The surface this nanobody covers on Bardet-Biedl syndrome 4 protein is made mostly of helices and the loops beside them, with polar and nonpolar side chains intermingled. Every structure and outcome here comes from a model's prediction of the interface, and none was measured in a laboratory.

Target sequence: LAWCIYYSWFLSFQVSSSPAATEPTKPRPKKAPELPLLERKNWLIYLLYVRRDYEECKAVIKEQLQESQGLCEYAVYVQALIFRLEGKIQESLELFQTCSILNPRSADNLKQVARSLFLLGKHKAAIEVYNEAAKLDEKDWEIS

Starting nanobody: EVQLVESGGGLVQAGGSLRLSCVASGIDIRYNALAWYRQPPGNERDWVATIIASLPNYADSVKGRFTVSRDNAKNTLYLQMNSLEPEDTATYYCWDTRYDIWGQGTLVTVSS

Predicted structure:
């Protein structure tokens, strides 16, 4: 039968974690947001989140996503945390999966995916994703 | 080789609808973050929508009127545009965030 979407995502993440792929074309005028724009409000989002000012945090997240064209990983990450606090576990899972596509080298994003899967009762899938996160943490330890 | 090819542009009356397509080759769209941008004549390229996994995001100017989607079997990204306005006139591009690859663009003209 059809595979769950999270397994399809998992295979995509495996490919994304490969060493740098060769791009076949030269970049020409950059159209995507530059890195400082992607991170401009991360400090404010962090501050509001730790202060538990969740409604203001969501408002700033919305502004940052508008300004970063939906590509600010940290804004997506914190929104996923807030959804989980609100009991919206499926919505949270989808956002952590988005984070893993935006930043495939983050073991923390995978751990958050696995926790969301566990909370949804998908324990076998959660264990598989935790194991993948552990592989990324081992890469960070290694002298390479 | 990685390519993105847009199609579906054309002339349409205000209030009308169009659906744009972006066919990808050399990549699997299931494993990539994809976006639509548009460049109005004589202006900067503006973001329209992004889809990553099942998460779409839209520019405020198109929210509620435009819908981004994809067909994984056809390796194709779509942009459904409804309630078109003359200010939607632009060349529309699809873009892959990981490879930083753009299509050639498809022109949409919305007349009064």
């Amino acid at each position: 039968l059809a595979w769950c979407i999270y397994y399809s995502w998992f295979l995509s993440f495996q490919v994304s974690s490969s060493p740098a792929a060769t791009e076949p074309t030269k970049p020409r005028p950059k159209k995507a947001p530059e890195l400082p724009l992607l991170e401009r409000k991360n400090w404010l989002i962090y501050l509001l989140y730790v202060r538990r000012d969740y409604e203001e945090c969501k408002a700033v997240i919305k502004e940052q996503l508008q300004e970063s064209q939906g590509l600010c990983e940290y804004a997506v990450y914190v929104q996923a945390l807030i959804f989980r606090l609100e009991g919206k576990i499926q919505e949270s899972l989808e956002l952590f999966q988005t984070c893993s596509i935006l930043n495939p080298r983050s073991a923390d994003n995978l751990k958050q995916v696995a926790r969301s899967l566990f909370l949804l009762g998908k324990h076998k899938a959660a264990i598989e994703v935790y194991n993948e996160a552990a592989k990324l943490d081992e890469k960070d330890w290694e002298i390479s | 080789e990685v390519q993105l090819v847009e199609s579906g542009g054309g002339l349409v009356q205000a209030g009308g609808s169009l659906r744009l397509s972006c066919v990808a080759s050399g990549i699997d769209i299931r494993y990539n973050a994809l976006a639509w941008y548009r460049q109005p004549p004589g202006n900067e390229r503006d973001w329209v929508a992004t889809i990553i996994a099942s998460l779409p995001n839209y520019a405020d100017s198109v929210k509620g009127r435009f819908t981004v989607s994809r067909d994984n079997a056809k390796n194709t990204l779509y942009l459904q545009m409804n309630s078109l306005e003359p200010e939607d006139t632009a060349t529309y591009y699809c873009w892959d965030t990981r490879y930083d690859i753009w299509g050639q663009g498809t022109l949409v003209t919305v007349s009064s």

Residues are numbered sequentially along each chain, without an antibody numbering scheme. Each mutant is made from and compared with the reference, the best design so far, beginning with the starting nanobody.

## Mutant 1

Q: In the binder, L55 of CDR2 rests against target L95, while R98 of CDR3 has no steady partner. What does L55R/R98L do?

A: The pair is predicted to be strongly deleterious, and the reference stays. The model cannot place the mutant with confidence, so there are no new contacts to read. Putting a charge against the target's leucine is plausibly costly, though R98L may contribute.

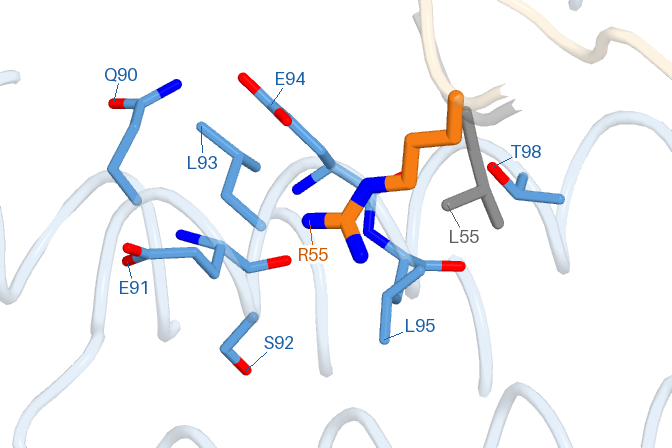
L55R beside target E94, L95 and T98, with the old side chain gray, the new one orange and target residues blue, as in all the close-ups. These views use one predicted model apiece and draw its polar contacts as dashes; a bond that most other predictions lack is treated as absent in the text.

## Mutant 2

Q: The binder's I52, in CDR2, lies against target T98 and L102. How does I52V fare?

A: By the model, this mutant is far more likely to bind, and it becomes the reference. The binder settles differently: V52 keeps those partners and adds target I101, while its neighbor A53 meets target T98. Valine is branched and nonpolar like isoleucine but one carbon smaller, which probably lets the loop fit this helix more snugly.

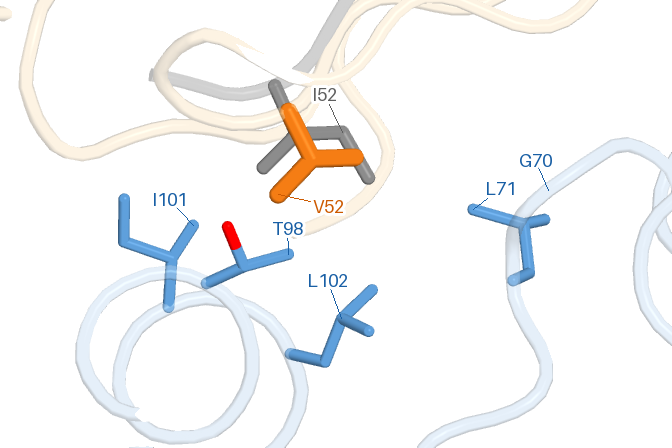
I52V with target T98, I101 and L102.

## Mutant 3

Q: The backbone of binder Y58 (CDR2) hydrogen-bonds to target Q66. In CDR3, W95 now touches target K31 and A32, and T97 touches target L71. What follows from Y58D/W95L/T97P?

A: The predicted effect is severely deleterious, so none is kept. D58 retains the backbone bond and P97 still meets target L71, but L95 finds no lasting partner. The binder moves, bringing its Y31 onto target E94, Q97 and T98 while V52 leaves target I101 and L102. Losing the large indole ring, or stiffening CDR3 with proline, may cause the displacement.

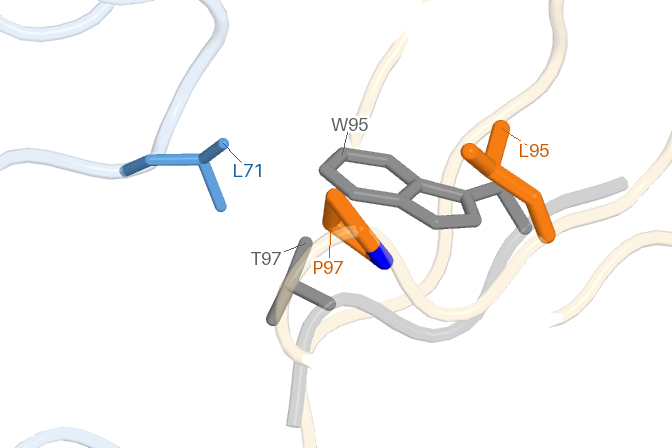
W95L and T97P with target L71.

## Mutant 4

Q: Binder T50, in CDR2, hydrogen-bonds to the backbone of target Q69. Y58 bonds to target Q66, and W95 lies against target K31 and A32. What is expected of T50S/Y58W/W95V?

A: This mutant is much less likely to bind, by the model, and is set aside. It docks in a different way, with S50 bonding to target Q66 and neither W58 nor V95 holding a contact. A smaller side chain at binder position 95 again loses touch, suggesting that bulk matters there, although the other substitutions cloud the inference.

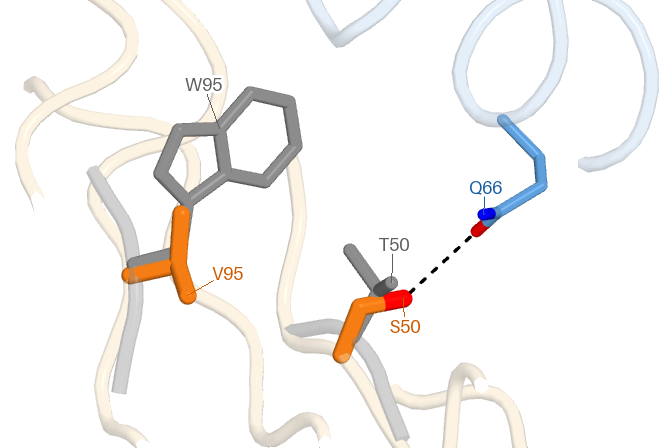
W95V and T50S with target Q66.

## Mutant 5

Q: Binder T50 bonds to the target's Q69 backbone, and V52 sits against target T98, I101 and L102. How does T50I/V52N compare?

A: It is predicted to be highly deleterious, leaving the reference unchanged. No reliable docking emerges. Isoleucine lacks threonine's hydrogen-bonding hydroxyl, and asparagine offers a polar amide to a largely nonpolar patch. Either mismatch could be responsible.

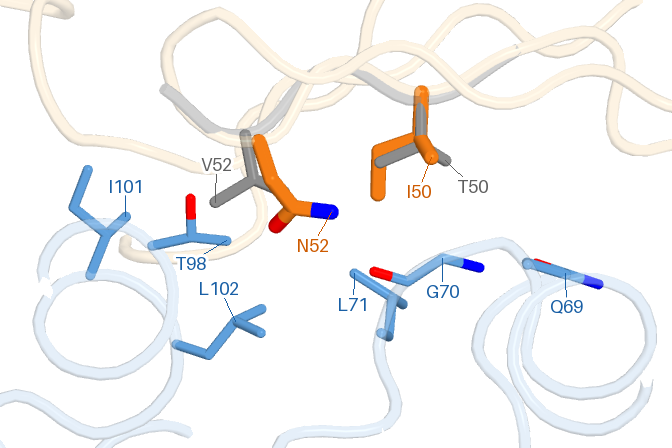
V52N and T50I with target Q69, T98, I101 and L102.

## Mutant 6

Q: Near V52 and its patch of target T98, I101 and L102, the binder's S54 grazes target E94. What happens with V52G/S54G?

A: Binding becomes far less likely by the model, and both substitutions are dropped. G52 only skims target T98 and I101, and G54 skims E94 and T98. As the binder shifts, its A53, W95 and W102 also lose contacts. Glycine probably leaves valine's space unfilled, and a pair of glycines may loosen CDR2.

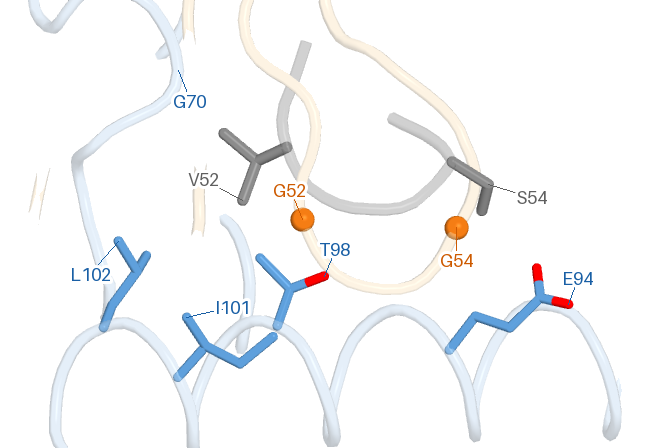
V52G and S54G with target E94, T98, I101 and L102.

## Mutant 7

Q: Binder N57, in CDR2, lies over target G70, and T97 leans on target L71. What is the effect of N57F/T97G?

A: A strongly deleterious effect is predicted, so the reference holds. F57 reaches target L65 as well as G70, but G97 has no stable contact. Much as in mutant 3, binder Y31 moves onto target Q97 and T98 while V52 slips off I101 and L102. The ring's added contact apparently cannot offset that slip, which either substitution might cause.

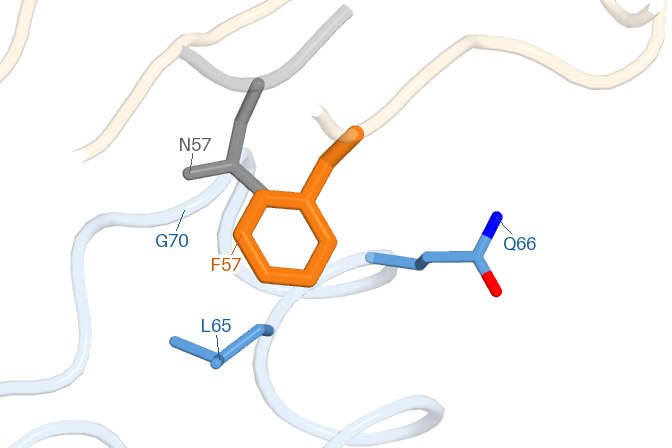
N57F with target L65, Q66 and G70.

## Mutant 8

Q: Binder N32, in CDR1, brushes target I101. In CDR3, T97 rests on target L71 and Y99 has no regular partner. How does N32S/T97A/Y99N do?

A: The combination is predicted to be beneficial and becomes the reference. S32 still brushes target I101, A97 lightly meets target I5, and N99 remains unengaged. In the adjusted complex, binder W95 takes over target L71 and framework Y37 lies against target Q69, while binder Y58 and W102 lose contacts. Smaller side chains may permit this reseating, but no one substitution can take the credit.

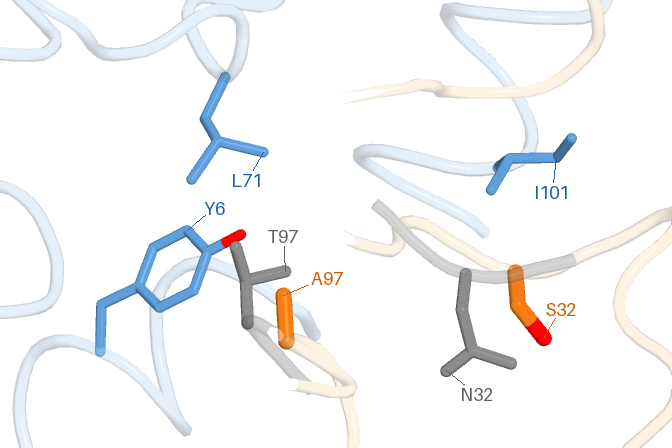
T97A and N32S with target Y6, L71 and I101.

## Mutant 9

Q: Binder L55 now nestles among target V76, L95 and T98, and R98 hydrogen-bonds to the backbone of target I101. What does L55K/R98I bring?

A: By the model, it makes binding much less likely, and it is discarded. K55 holds no contact, I98 only grazes target I101 and L102, and the binder moves. As in mutant 1, a charged side chain seems ill suited to the leucine's nonpolar site. Isoleucine also cannot supply arginine's side-chain hydrogen bond.

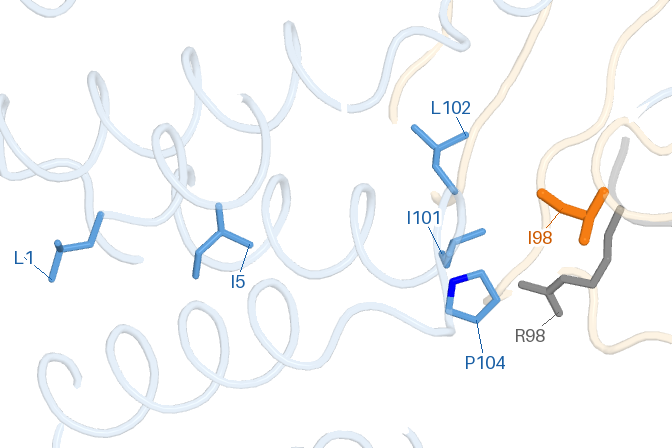
R98I with target I101, L102 and P104.

## Mutant 10

Q: Binder V52 touches target T98, I101 and L102, L55 touches target V76, L95 and T98, and D100 in CDR3 has no fixed partner. What comes of V52L/L55N/D100E?

A: The prediction is sharply deleterious, and the reference is retained. L52 loses target I101, N55 keeps only target L95, and E100 stays free. The shifted binder gains hydrogen bonds to target Q66 and Q69, but these seem a poor exchange for close nonpolar packing. Leucine may be too long at position 52, and asparagine too polar at 55.

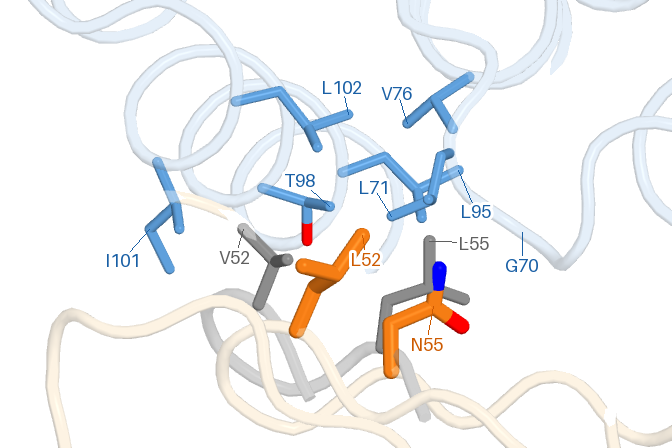
V52L and L55N with target V76, L95, T98, I101 and L102.

## Mutant 11

Q: Binder T50 bonds to the backbone of target Q69, and S54 is in faint contact with target E94. Where does T50V/S54W lead?

A: The mutant is far less likely to bind, by the model, and is not carried forward. Its placement is too uncertain to show contacts. Valine has threonine's shape without the hydroxyl, pointing again to the Q69 bond, but a tryptophan crowding the target helix could equally explain the result.

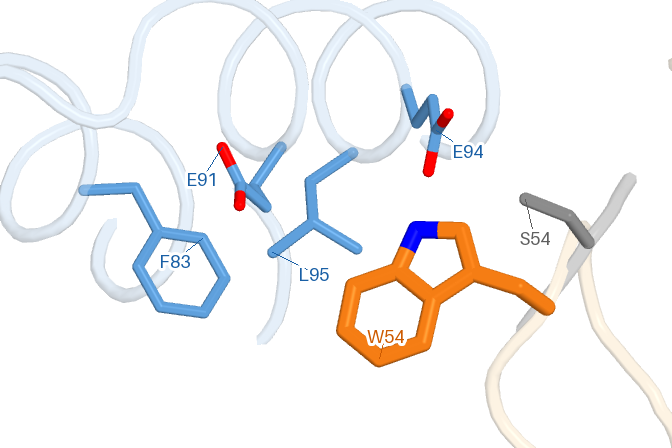
S54W with target F83, E91, E94 and L95.

## Mutant 12

Q: Binder A53, in CDR2, sits against target T98, while D100 makes no consistent contact. What about A53G/D100N?

A: Binding is more likely by the model, making this the new reference. G53 lightly touches target T98 and I101, and N100 lies against target S8. The binder shifts, with its Y37 leaving target K31 and its W95 leaving target A32. Removing a methyl may ease CDR2's fit, or removing a charge may help CDR3 approach the S8 helix. This mutant cannot separate the two.

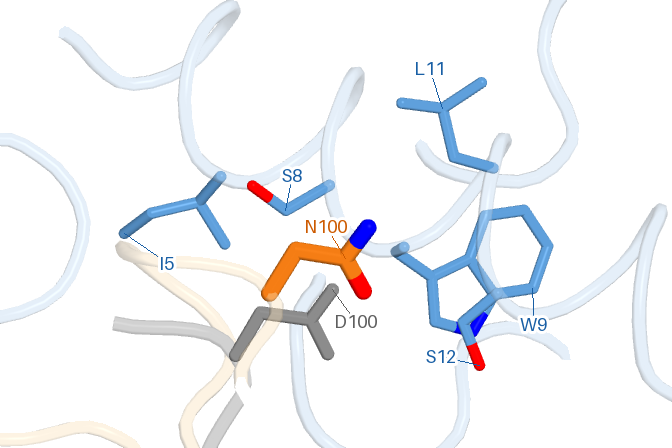
D100N with target I5, S8, W9, L11 and S12.

## Mutant 13

Q: Binder R98 bonds through its backbone to target S8 and through its side chain to the backbone of target I101. N100 rests on target S8. How does R98L/N100L turn out?

A: It is predicted to be very deleterious and is not adopted. In the shifted complex, L98 lies against target I101 and L102 without the hydrogen bonds, and L100 loses contact. Nonpolar packing appears not to replace these polar interactions, though arginine is never changed on its own.

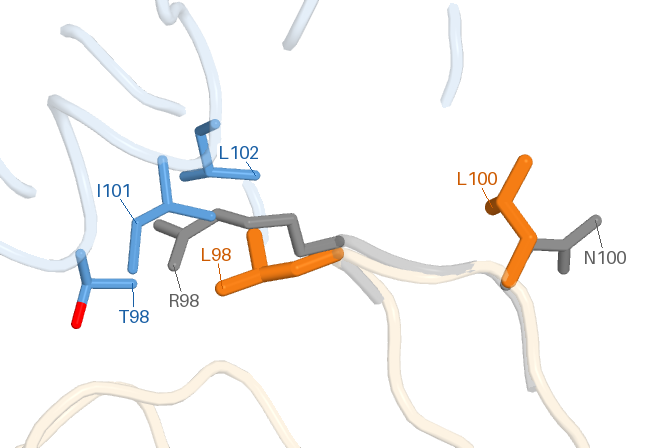
R98L and N100L with target T98, I101 and L102.

## Mutant 14

Q: Binder N57 covers target G70, and N100 adjoins target S8. What is the outcome of N57T/N100D?

A: The pair is predicted to be about neutral, so the reference stands. With some movement of the binder, T57 meets target L65 and G70, and D100 meets target W9. Both positions seem to accept small polar side chains. Restoring aspartate without a clear cost hints that A53G mattered in mutant 12, unless N57T is compensating here.

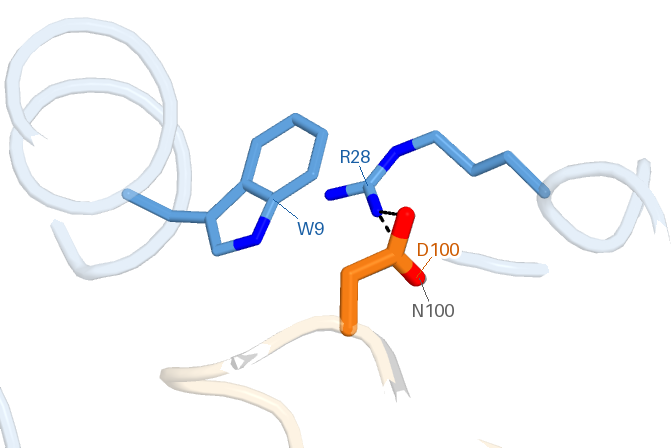
N100D with target W9 and R28.

## Mutant 15

Q: Binder Y31, in CDR1, just reaches target I101. What does Y31E do?

A: The mutant is about as likely to bind as the reference, by the model, and is not kept. E31 makes the same glancing contact with target I101. The position probably lies at the rim, where neither a ring nor a charge matters much.

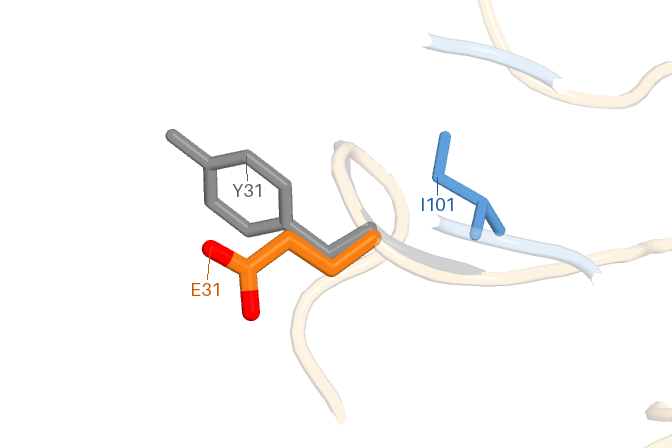
Y31E with target I101.

## What the target wants

The best design overall is mutant 12, which carries N32S/I52V/A53G/T97A/Y99N/D100N. By the model, it is far more likely to bind than the starting nanobody, and its interface is predicted with confidence.

Final sequence: EVQLVESGGGLVQAGGSLRLSCVASGIDIRYSALAWYRQPPGNERDWVATIVGSLPNYADSVKGRFTVSRDNAKNTLYLQMNSLEPEDTATYYCWDARNNIWGQGTLVTVSS

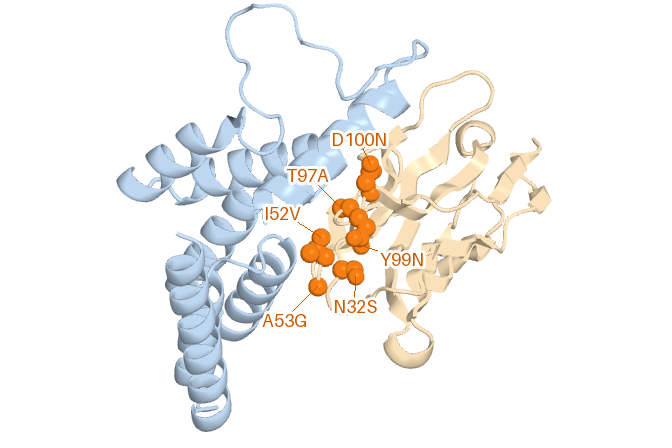
The whole final complex, with the target pale blue, the binder pale orange and the side chains that differ from the start shown as orange spheres.

The predictions favor compact, nonpolar packing from CDR2. Valine at binder position 52 fits target T98, I101 and L102, and it is the only beneficial substitution tested alone. Leucine at 55 suits target V76, L95 and T98. At the target's Q69 loop, binder T50 and Y37 supply hydrogen bonds, W47 adds packing and N57 covers neighboring G70.

In CDR3, the predictions favor a large aromatic at 95, where tryptophan spans target S8, W9, S12 and L71, with framework W102 also on S12. Binder A97 and R98 bond through their backbones to target S8, and the arginine side chain reaches the backbone of target I101. Small polar residues suit binder positions 57 and 100, and position 31 tolerates a charge.

The predictions disfavor glycine, asparagine or leucine at binder position 52, polar or charged residues at 55, smaller side chains at 95, aliphatic ones at 98, and replacing T50. All of these were tested alongside other substitutions, so each warning is an inference.